Target, the flagellar protein FlbD from Acidobacteriota: MIELTRLNGHALYINADLIKYIEAAPDTMITLVTNEKTVVRESCQQVLELAHQYKVNLLRATWPTAADALTAKFAHNIEETSR

Starting antibody Fv, numbered sequentially along each chain: VH: QVQLTESGPGLVAPSQSLSITCTVSGFSLTDSSVHWVRQPPGKGLEWLVVIDLHDEEAYNSALKSRLSISKDNSKSQVFLKMNSLQTDDTAMYYCARGNPMDYWGQGTTLTVSS VL: DIELTQSPATLSVTPGDSVSLSCRASQSVEINLHWYQQKSHESPRLLIKYASELESGIPSRFSGSGSGTDFTLSINSVETEDFGMYFCQQDRSGSETFGGGTKLEIK

Structure prediction before any mutation:
């Protein structure tokens, strides 16, 4: 989820994975895959950066520290060999 | 060509209501928001209200109780209403497109005088 | 409401000078700060959007910078057509506001 701002200043949380289009015409308009549209106070570039950071943060949460990565790799190898 | 044109009564007595129309061309009200902004003679700009493509509205917090906005997409018109006019509501009234406001009308003057 | 304070109120310059106009917000508006020019008896004209993006058709001698609470409009080598009023505007909050303006005038 990314946090955006409605014209009235209230928070709006959007599932970044459901964004179809982001347009400036001249309002920043987000079209979801459902074809629902909403206007936000953020610029197109701000929305792009928030969506990018959402994906980066999600992937980092699945990629542990070097020690944790080695432990996970070891556990994976044990599972494969026990089959 | 994007154009916005304001039209209003020009002169209104105190305590009356203002009704101003913004007629737009070159874009659709289903694609862009429209704002109202005023400018008292010799003074700065004061933002009043916006309506977006989905009829969501946001108001100047100090004036919210006296303002309303509506639109008719099929007529390409946006309407500003302001109640309980006072002499300090005398100003040039502009409508403008979008966030930020990239196209402005020429403005219409409202004088509030007895 | 977010108050925008513009300084100086008046700036007197000779054509060819480079100038900077300040806009300060009472609380963070992130990059939701836009700059407008208004010449005498004309409607405002958008110059800069989102603190630093030059609007299409605006000369490159105009530039904007800043984020949060402190913003600057810069004009590199002022031309005679640049004299007039300059306003900053925030649209971060649900109640948008303008600064009081800076008058750019010939010395």
């Amino acid at each position: 989820m990314i946090e955006l701002t409605r014209l009235n200043g209230h928070a709006l949380y959007i599932n970044a994975d459901l964004i179809k289009y982001i347009e400036a015409a001249p309002d920043t308009m987000i079209t979801l895959v459902t074809n629902e549209k909403t206007v936000v106070r953020e610029s197109c570039q701000q929305v792009l950066e928030l969506a990018h950071q959402y994906k980066v943060n999600l992937l980092r949460a699945t990629w542990p520290t070097a020690a944790d990565a080695l432990t996970a790799k070891f556990a994976h190898n044990i599972e494969e060999t026990s089959r | 060509q994007v154009q916005l044109t304001e039209s209003g009564p020009g002169l209104v007595a105190p305590s009356q209501s203002l009704s101003i129309t913004c007629t737009v061309s070159g874009f659709s009200l289903t694609d862009s928001s429209v704002h109202w902004v005023r400018q008292p003679p010799g003074k700065g700009l004061e933002w009043l209200v916006v309506i977006d493509l989905h009829d969501e509205e946001a108001y100047n917090s100090a004036l919210k109780s006296r303002l309303s906005i509506s639109k008719d997409n099929s007529k390409s018109q946006v309407f500003l209403k302001m109640n309980s006019l006072q002499t300090d509501d005398t100003a040039m009234y502009y409508c403008a497109r979008g966030n930020p406001m990239d196209y402005w009308g020429q403005g219409t003057t409202l004088t509030v005088s007895s | 409401d977010i108050e925008l304070t513009q300084s100086p109120a008046t700036l007197s310059v000779t054509p060819g000078d480079s100038v900077s106009l300040s806009c300060r917000a009472s609380q963070s508006v992130e990059i939701n700060l836009h700059w407008y020019q208004q010449k005498s008896h004309e409607s405002p004209r958008l110059l800069i959007k989102y603190a630093s993006e030059l609007e299409s058709g605006i000369p490159s001698r105009f530039s904007g910078s800043g984020s949060g609470t402190d913003f600057t409009l810069s004009i590199n080598s002022v031309e005679t057509e640049d004299f007039g009023m300059y306003f900053c505007q925030q649209d971060r909050s649900g109640s948008e506001t303008f600064g009081g303006g800076t008058k750019l005038e010939i010395k």

All structures and binding outcomes here were predicted by computer, and none was measured in an assay.

The first mutant combined heavy S33F with light D91G and G94D. Heavy S33, in CDR-H1, had hydrogen-bonded to target D27 through both backbone and side chain. In CDR-L3, the backbone of D91 had bonded to target R41, and G94 had grazed target L7, N8, G9 and R41. This form was predicted to grip the target far less tightly. It could not be placed reliably, so no mutation could be singled out, though phenylalanine lacks the hydroxyl that serine had offered D27.

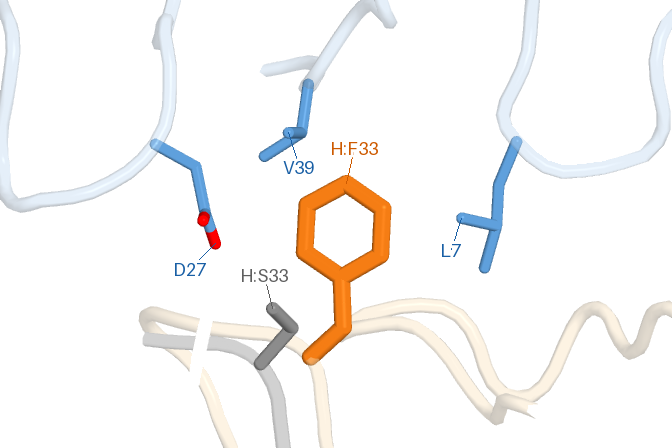
Heavy S33F near target L7, D27 and V39, with the old side chain gray, the new one orange and the target blue. Each close-up shows one of several predicted models, with close polar atoms joined by dashes; the text follows the consensus of the predictions, so the two can differ.

Light S93K changed a CDR-L3 serine that had only brushed target L7 and R41. Predicted engagement of the target waned. The lysine hardly reached R41, while heavy V50 and D52 came off target L7 and heavy N99 lost its bond to target D27. New bonds to target N8 and R41 formed elsewhere, so the cost may have come from a shift in the whole pose.

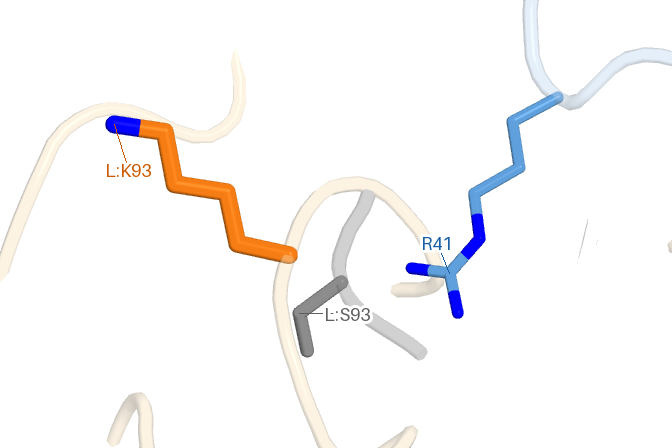
Light S93K beside target R41.

Heavy H54D was tried with light R92Y and E96D. H54, in CDR-H2, had rested on target K37 and bonded to its backbone. R92 had bonded to target T5 and formed a salt bridge with target E42, while E96 had packed and paired with target R41. The computed call was that binding went down. D96 kept the salt bridge, but D54 and Y92 were left with glancing contacts. The lost bond to K37 was one plausible cause.

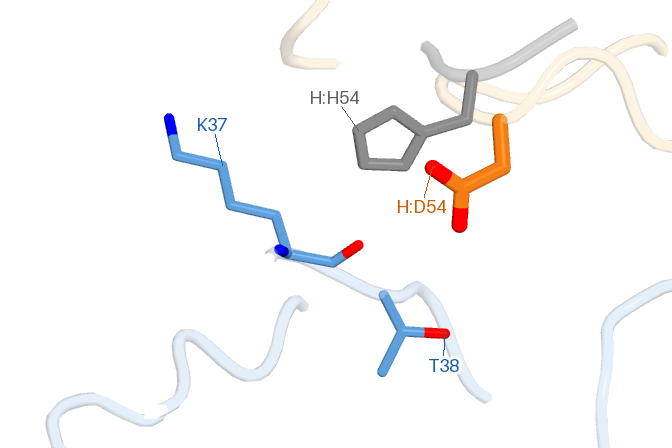
Heavy H54D beside target K37 and T38.

Light Y50F and R92S altered the CDR-L2 tyrosine lying against target S43 and the arginine that had reached target T5 and E42. This form was predicted to grip about as tightly as the parent. F50 lay against both E42 and S43, and S92 gave up the arginine's bonds. The salt bridge seemed dispensable, unless the ring's wider contact had offset its loss.

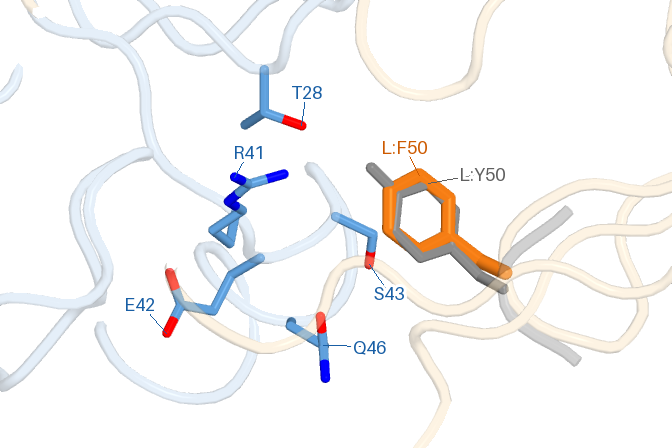
Light Y50F among target T28, R41, E42, S43 and Q46.

Heavy S32A and A58G trimmed a CDR-H1 serine bonded to the backbone of target A25 and a CDR-H2 alanine resting on target N8. Modelled engagement intensified, and this mutant became the parent. A32 packed against target P26, a suitable nonpolar partner for a methyl group, while G58 scarcely met N8. Light N32 gained a bond to target Q46, light Y50 gained one to the backbone of target R41, and heavy N99 traded a bond to target D27 for contact with target L7. The smaller residues may have let the Fv settle differently, though their shares could not be separated.

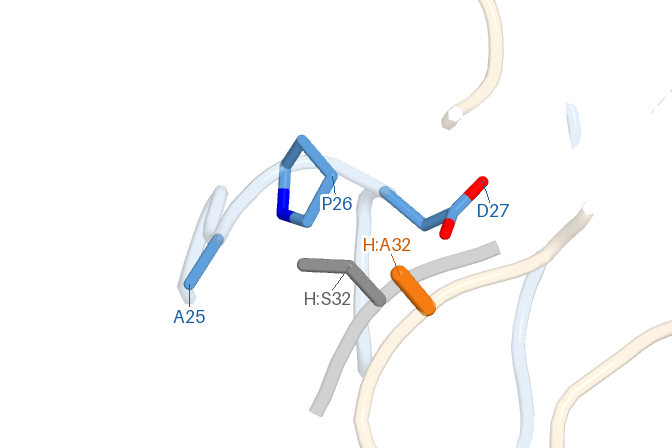
Heavy S32A beside target A25, P26 and D27.

Heavy S33Q came with light I31T and Y50F. S33 had held target D27, and I31, in CDR-L1, had leaned on target Q46. Y50 had covered target E42 and S43 and bonded to the backbone of target R41. The prediction put binding sharply down, with no dependable pose. Glutamine may have been too long to replace serine, and Y50F, tolerated earlier, now removed a hydroxyl that had found a partner.

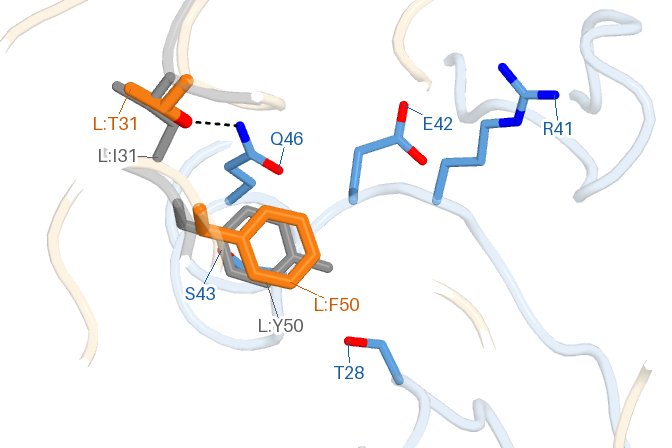
Light Y50F and I31T near target T28, R41, E42, S43 and Q46.

Light E96M replaced a CDR-L3 glutamate that, in this parent, only skimmed target L7 and R41. The E96M form was predicted to grip more tightly and was carried forward. Methionine packed against R41, with no other contact changing. With the original salt bridge already gone, a flexible nonpolar chain probably suited the flank of the arginine better than a poorly paired charge.

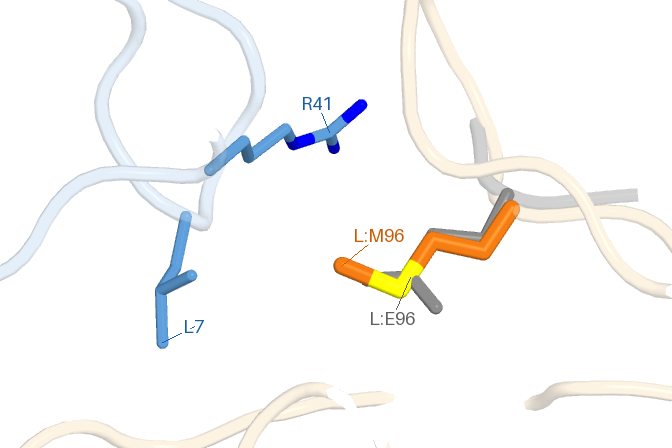
Light E96M beside target L7 and R41.

Heavy L53I and light E30S changed a CDR-H2 leucine packed on target V39 and a CDR-L1 glutamate at the fringe of target Q46. Predicted engagement persisted essentially unchanged. Isoleucine kept the hydrophobic contact, and S30 stayed peripheral. Light R92 lost its bonds to target T5 and E42, again suggesting that these contributed little.

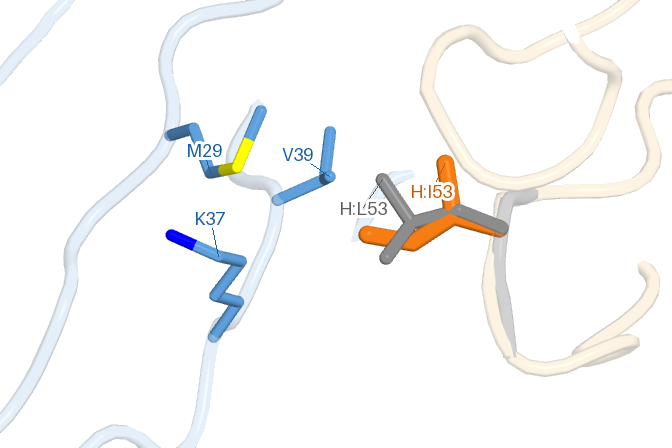
Heavy L53I near target M29, K37 and V39.

Light D91Y and R92F put two aromatic rings into CDR-L3. D91 had packed on target R41 and bonded to it through its backbone, and R92 had reached target T5 and E42. The modelled call was a steep fall in binding. Y91 packed and bonded with both target L7 and R41, while F92 hardly touched the target. However, heavy A32 left target P26, heavy N99 left L7, and light Y50 lost its bond to R41. The added bulk probably won local contacts by displacing other loops.

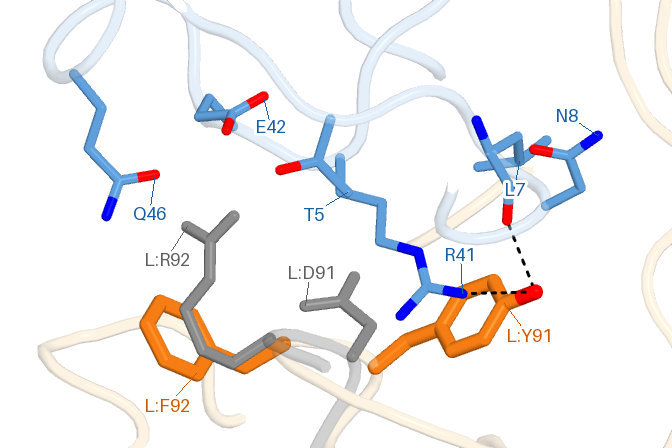
Light D91Y and R92F near target T5, L7, N8, R41, E42 and Q46.

Heavy L53I and H54N were combined with light S93K. L53 had rested on target V39, H54 had packed on target K37 and bonded to its backbone, and S93 had grazed target R41. This form was expected to grip more tightly, and it became the parent. I53 reached target M29 as well as V39, N54 preserved the backbone bond with a smaller neutral side chain, and K93 stayed marginal. A closer fit of CDR-H2 was a likely explanation, but no mutation could claim the gain: L53I had appeared in a neutral mutant, and S93K alone had hurt the starting design.

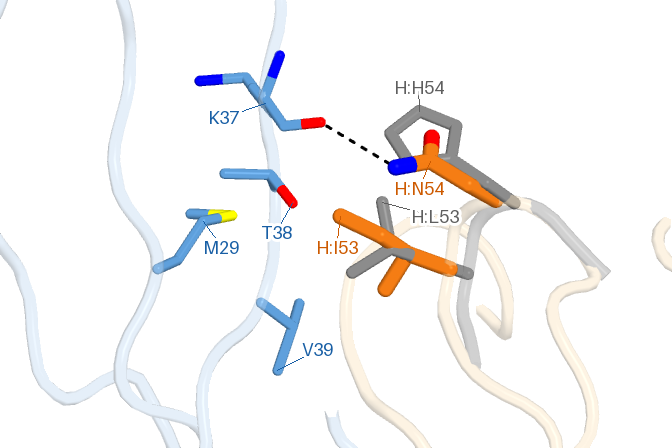
Heavy L53I and H54N beside target M29, K37, T38 and V39.

Heavy G98A added a methyl group in CDR-H3, where glycine had just brushed target P26 and D27. Computed engagement held about steady, and the parent was kept. A98 packed on P26 while heavy D102 came off it, so one contact apparently replaced another.

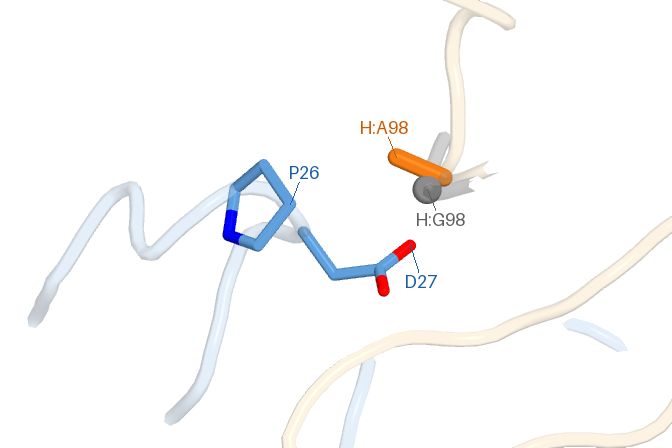
Heavy G98A beside target P26 and D27.

Heavy G58H enlarged the CDR-H2 residue that had been skimming target N8. The prediction was that binding dropped. Histidine packed on N8 and bonded to target R41, but light M96 moved from R41 to target L7. The ring may have disturbed a more useful contact, in keeping with a preference for a small residue here.

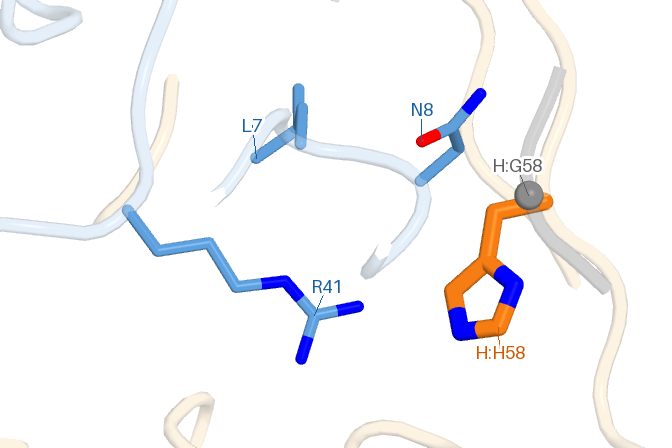
Heavy G58H near target L7, N8 and R41.

Heavy S33Y and D102K were joined by light G94V. S33 had bonded to target D27, D102 in CDR-H3 had rested on target P26, and the backbone of G94 by now bonded to target R41. This form was predicted to grip far more weakly, and no trustworthy complex emerged. Crowding at heavy 33, the reversed charge or a stiffer CDR-L3 could each have contributed.

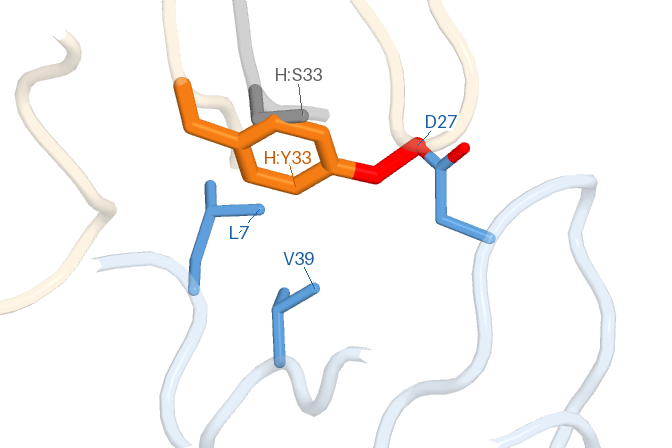
Heavy S33Y near target L7, D27 and V39.

Heavy N54D and light Y50L changed residues that had bonded to the target backbone, at K37 and R41 respectively. Y50 had also covered target E42 and S43. Modelled engagement weakened. D54 turned to a salt bridge with target R6, L50 kept only S43, and light M96 lost its packing on R41. Neither new side chain could donate a hydrogen bond to a backbone carbonyl, which plausibly outweighed the new charge pair.

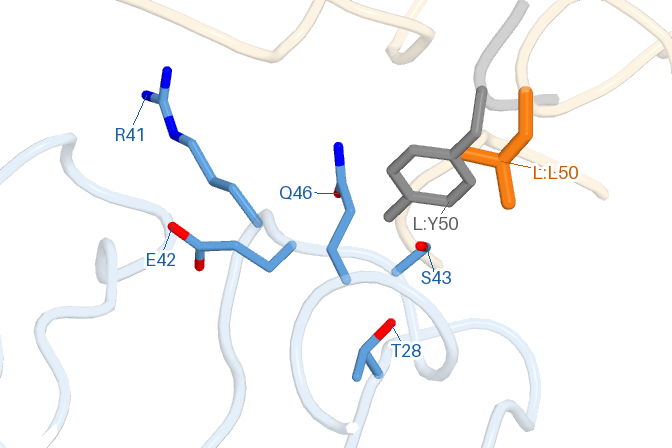
Light Y50L among target T28, R41, E42, S43 and Q46.

Heavy S33P was paired with light N32G. The serine had bonded to target D27, and the CDR-L1 asparagine to target Q46 and the backbone of target R41. The computed call had binding far down. P33 lay against target L7 and D27 but, lacking both a hydroxyl and a backbone NH, made no hydrogen bond. G32 had no lasting contact. Each chain thus seemed to have lost a polar anchor.

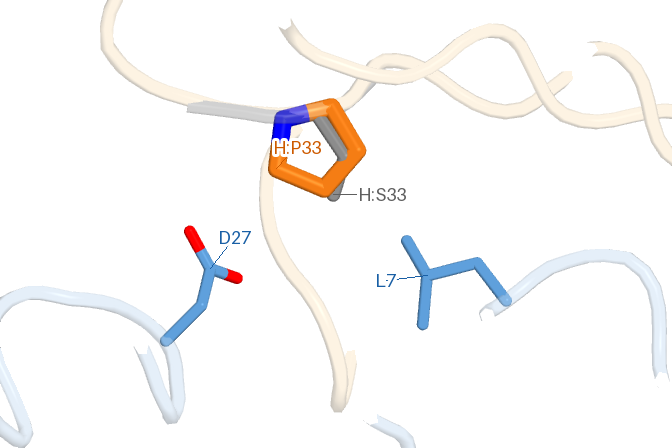
Heavy S33P beside target L7 and D27.

Heavy D31Y and A32L enlarged neighbouring CDR-H1 residues. D31 had grazed target A25, P26 and D27, and A32 had packed on P26. This form was predicted to hold on about as well as the parent, which stayed in place. Y31 remained peripheral, L32 packed on D27 instead, and heavy R97 left P26. This edge apparently had room for bulk but did not reward it.

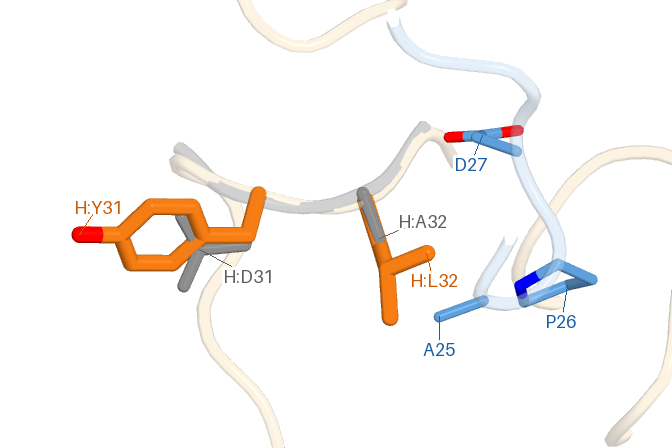
Heavy A32L and D31Y near target A25, P26 and D27.

Heavy D52L came with light N32D and G94I. D52, in CDR-H2, had only brushed target L7 and V39. N32 had bonded to target R41 and Q46, and the backbone of G94 to R41. Predicted engagement fell away sharply, leaving no credible pose. The cause could not be isolated, but aspartate lacks asparagine's donor group, and isoleucine may have strained a turn suited to glycine.

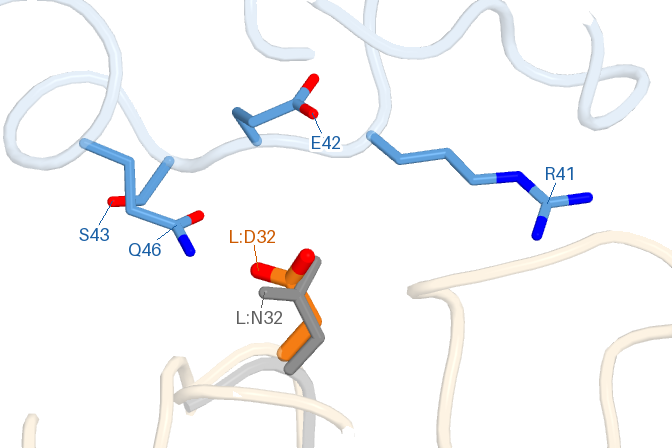
Light N32D, laid onto the parent's pose, near target R41, E42, S43 and Q46.

Heavy S33D, E57P and R97W touched all three heavy CDRs. S33 had bonded to target D27, E57 had skimmed target N8, and R97 had rested on target P26. The prediction placed binding far lower. P57 and W97 roughly kept the old contacts, but D33 set a negative charge next to D27, and heavy N99 lost its backbone bond to that residue. Heavy A32 and D102 also left P26. Repulsion between the aspartates was a likely contributor.

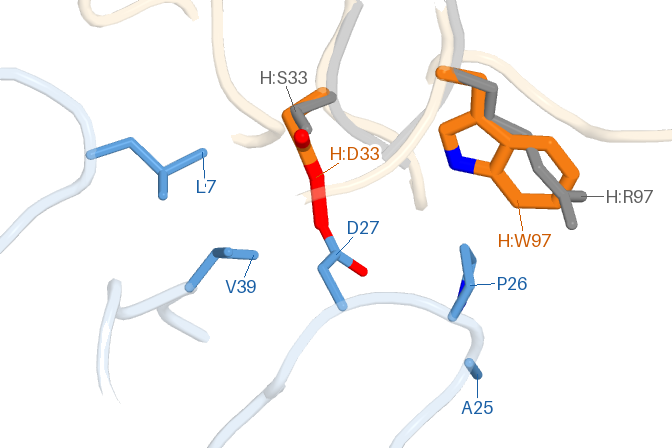
Heavy S33D and R97W near target L7, A25, P26, D27 and V39.

The best design carried heavy S32A, L53I, H54N and A58G with light S93K and E96M. It had a confidently modelled interface and was predicted to bind far better than the start.

Its sequence: VH: QVQLTESGPGLVAPSQSLSITCTVSGFSLTDASVHWVRQPPGKGLEWLVVIDINDEEGYNSALKSRLSISKDNSKSQVFLKMNSLQTDDTAMYYCARGNPMDYWGQGTTLTVSS VL: DIELTQSPATLSVTPGDSVSLSCRASQSVEINLHWYQQKSHESPRLLIKYASELESGIPSRFSGSGSGTDFTLSINSVETEDFGMYFCQQDRKGSMTFGGGTKLEIK

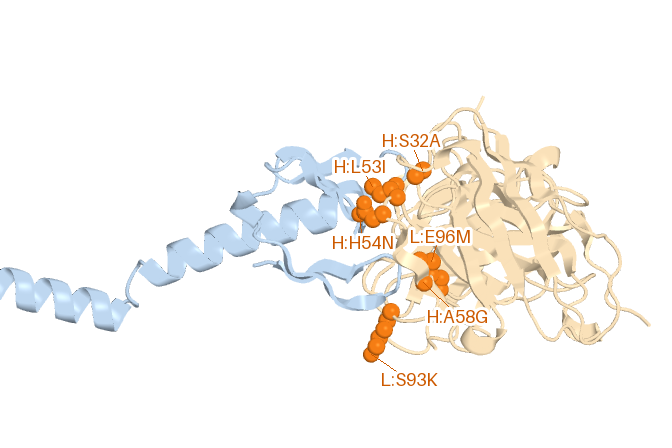
The final complex, with the target pale blue, the binder pale orange and side chains that differ from the start as orange spheres.

The predictions favored a binder anchored at target D27 and R41. Facing D27, they favored the small hydrogen-bond donor serine at heavy 33. Every mutant that replaced it fared far worse, although each carried other mutations too. Around R41, they favored side-chain donors at light N32 and Y50 for the target's backbone, binder backbone bonds from light D91 and G94, and nonpolar methionine at light 96, the only gain traced to a single mutation.

Supporting these were heavy A32, R97 and D102 against target P26, heavy V50 and N99 against target L7, hydrophobic heavy I53 on target M29 and V39, and a neutral donor at heavy 54 for the backbone of target K37. The salt bridge from heavy E56 to target R6 went untested, while that from light R92 to target E42 appeared optional.

The predictions argued against bulk, proline or negative charge at heavy 33, aspartate at heavy 54, and a large residue at heavy 58. They also disfavored paired aromatics at light 91 and 92 and, less certainly, replacing light N32 or G94. New contacts generally failed to help when they displaced existing ones around target P26 and R41.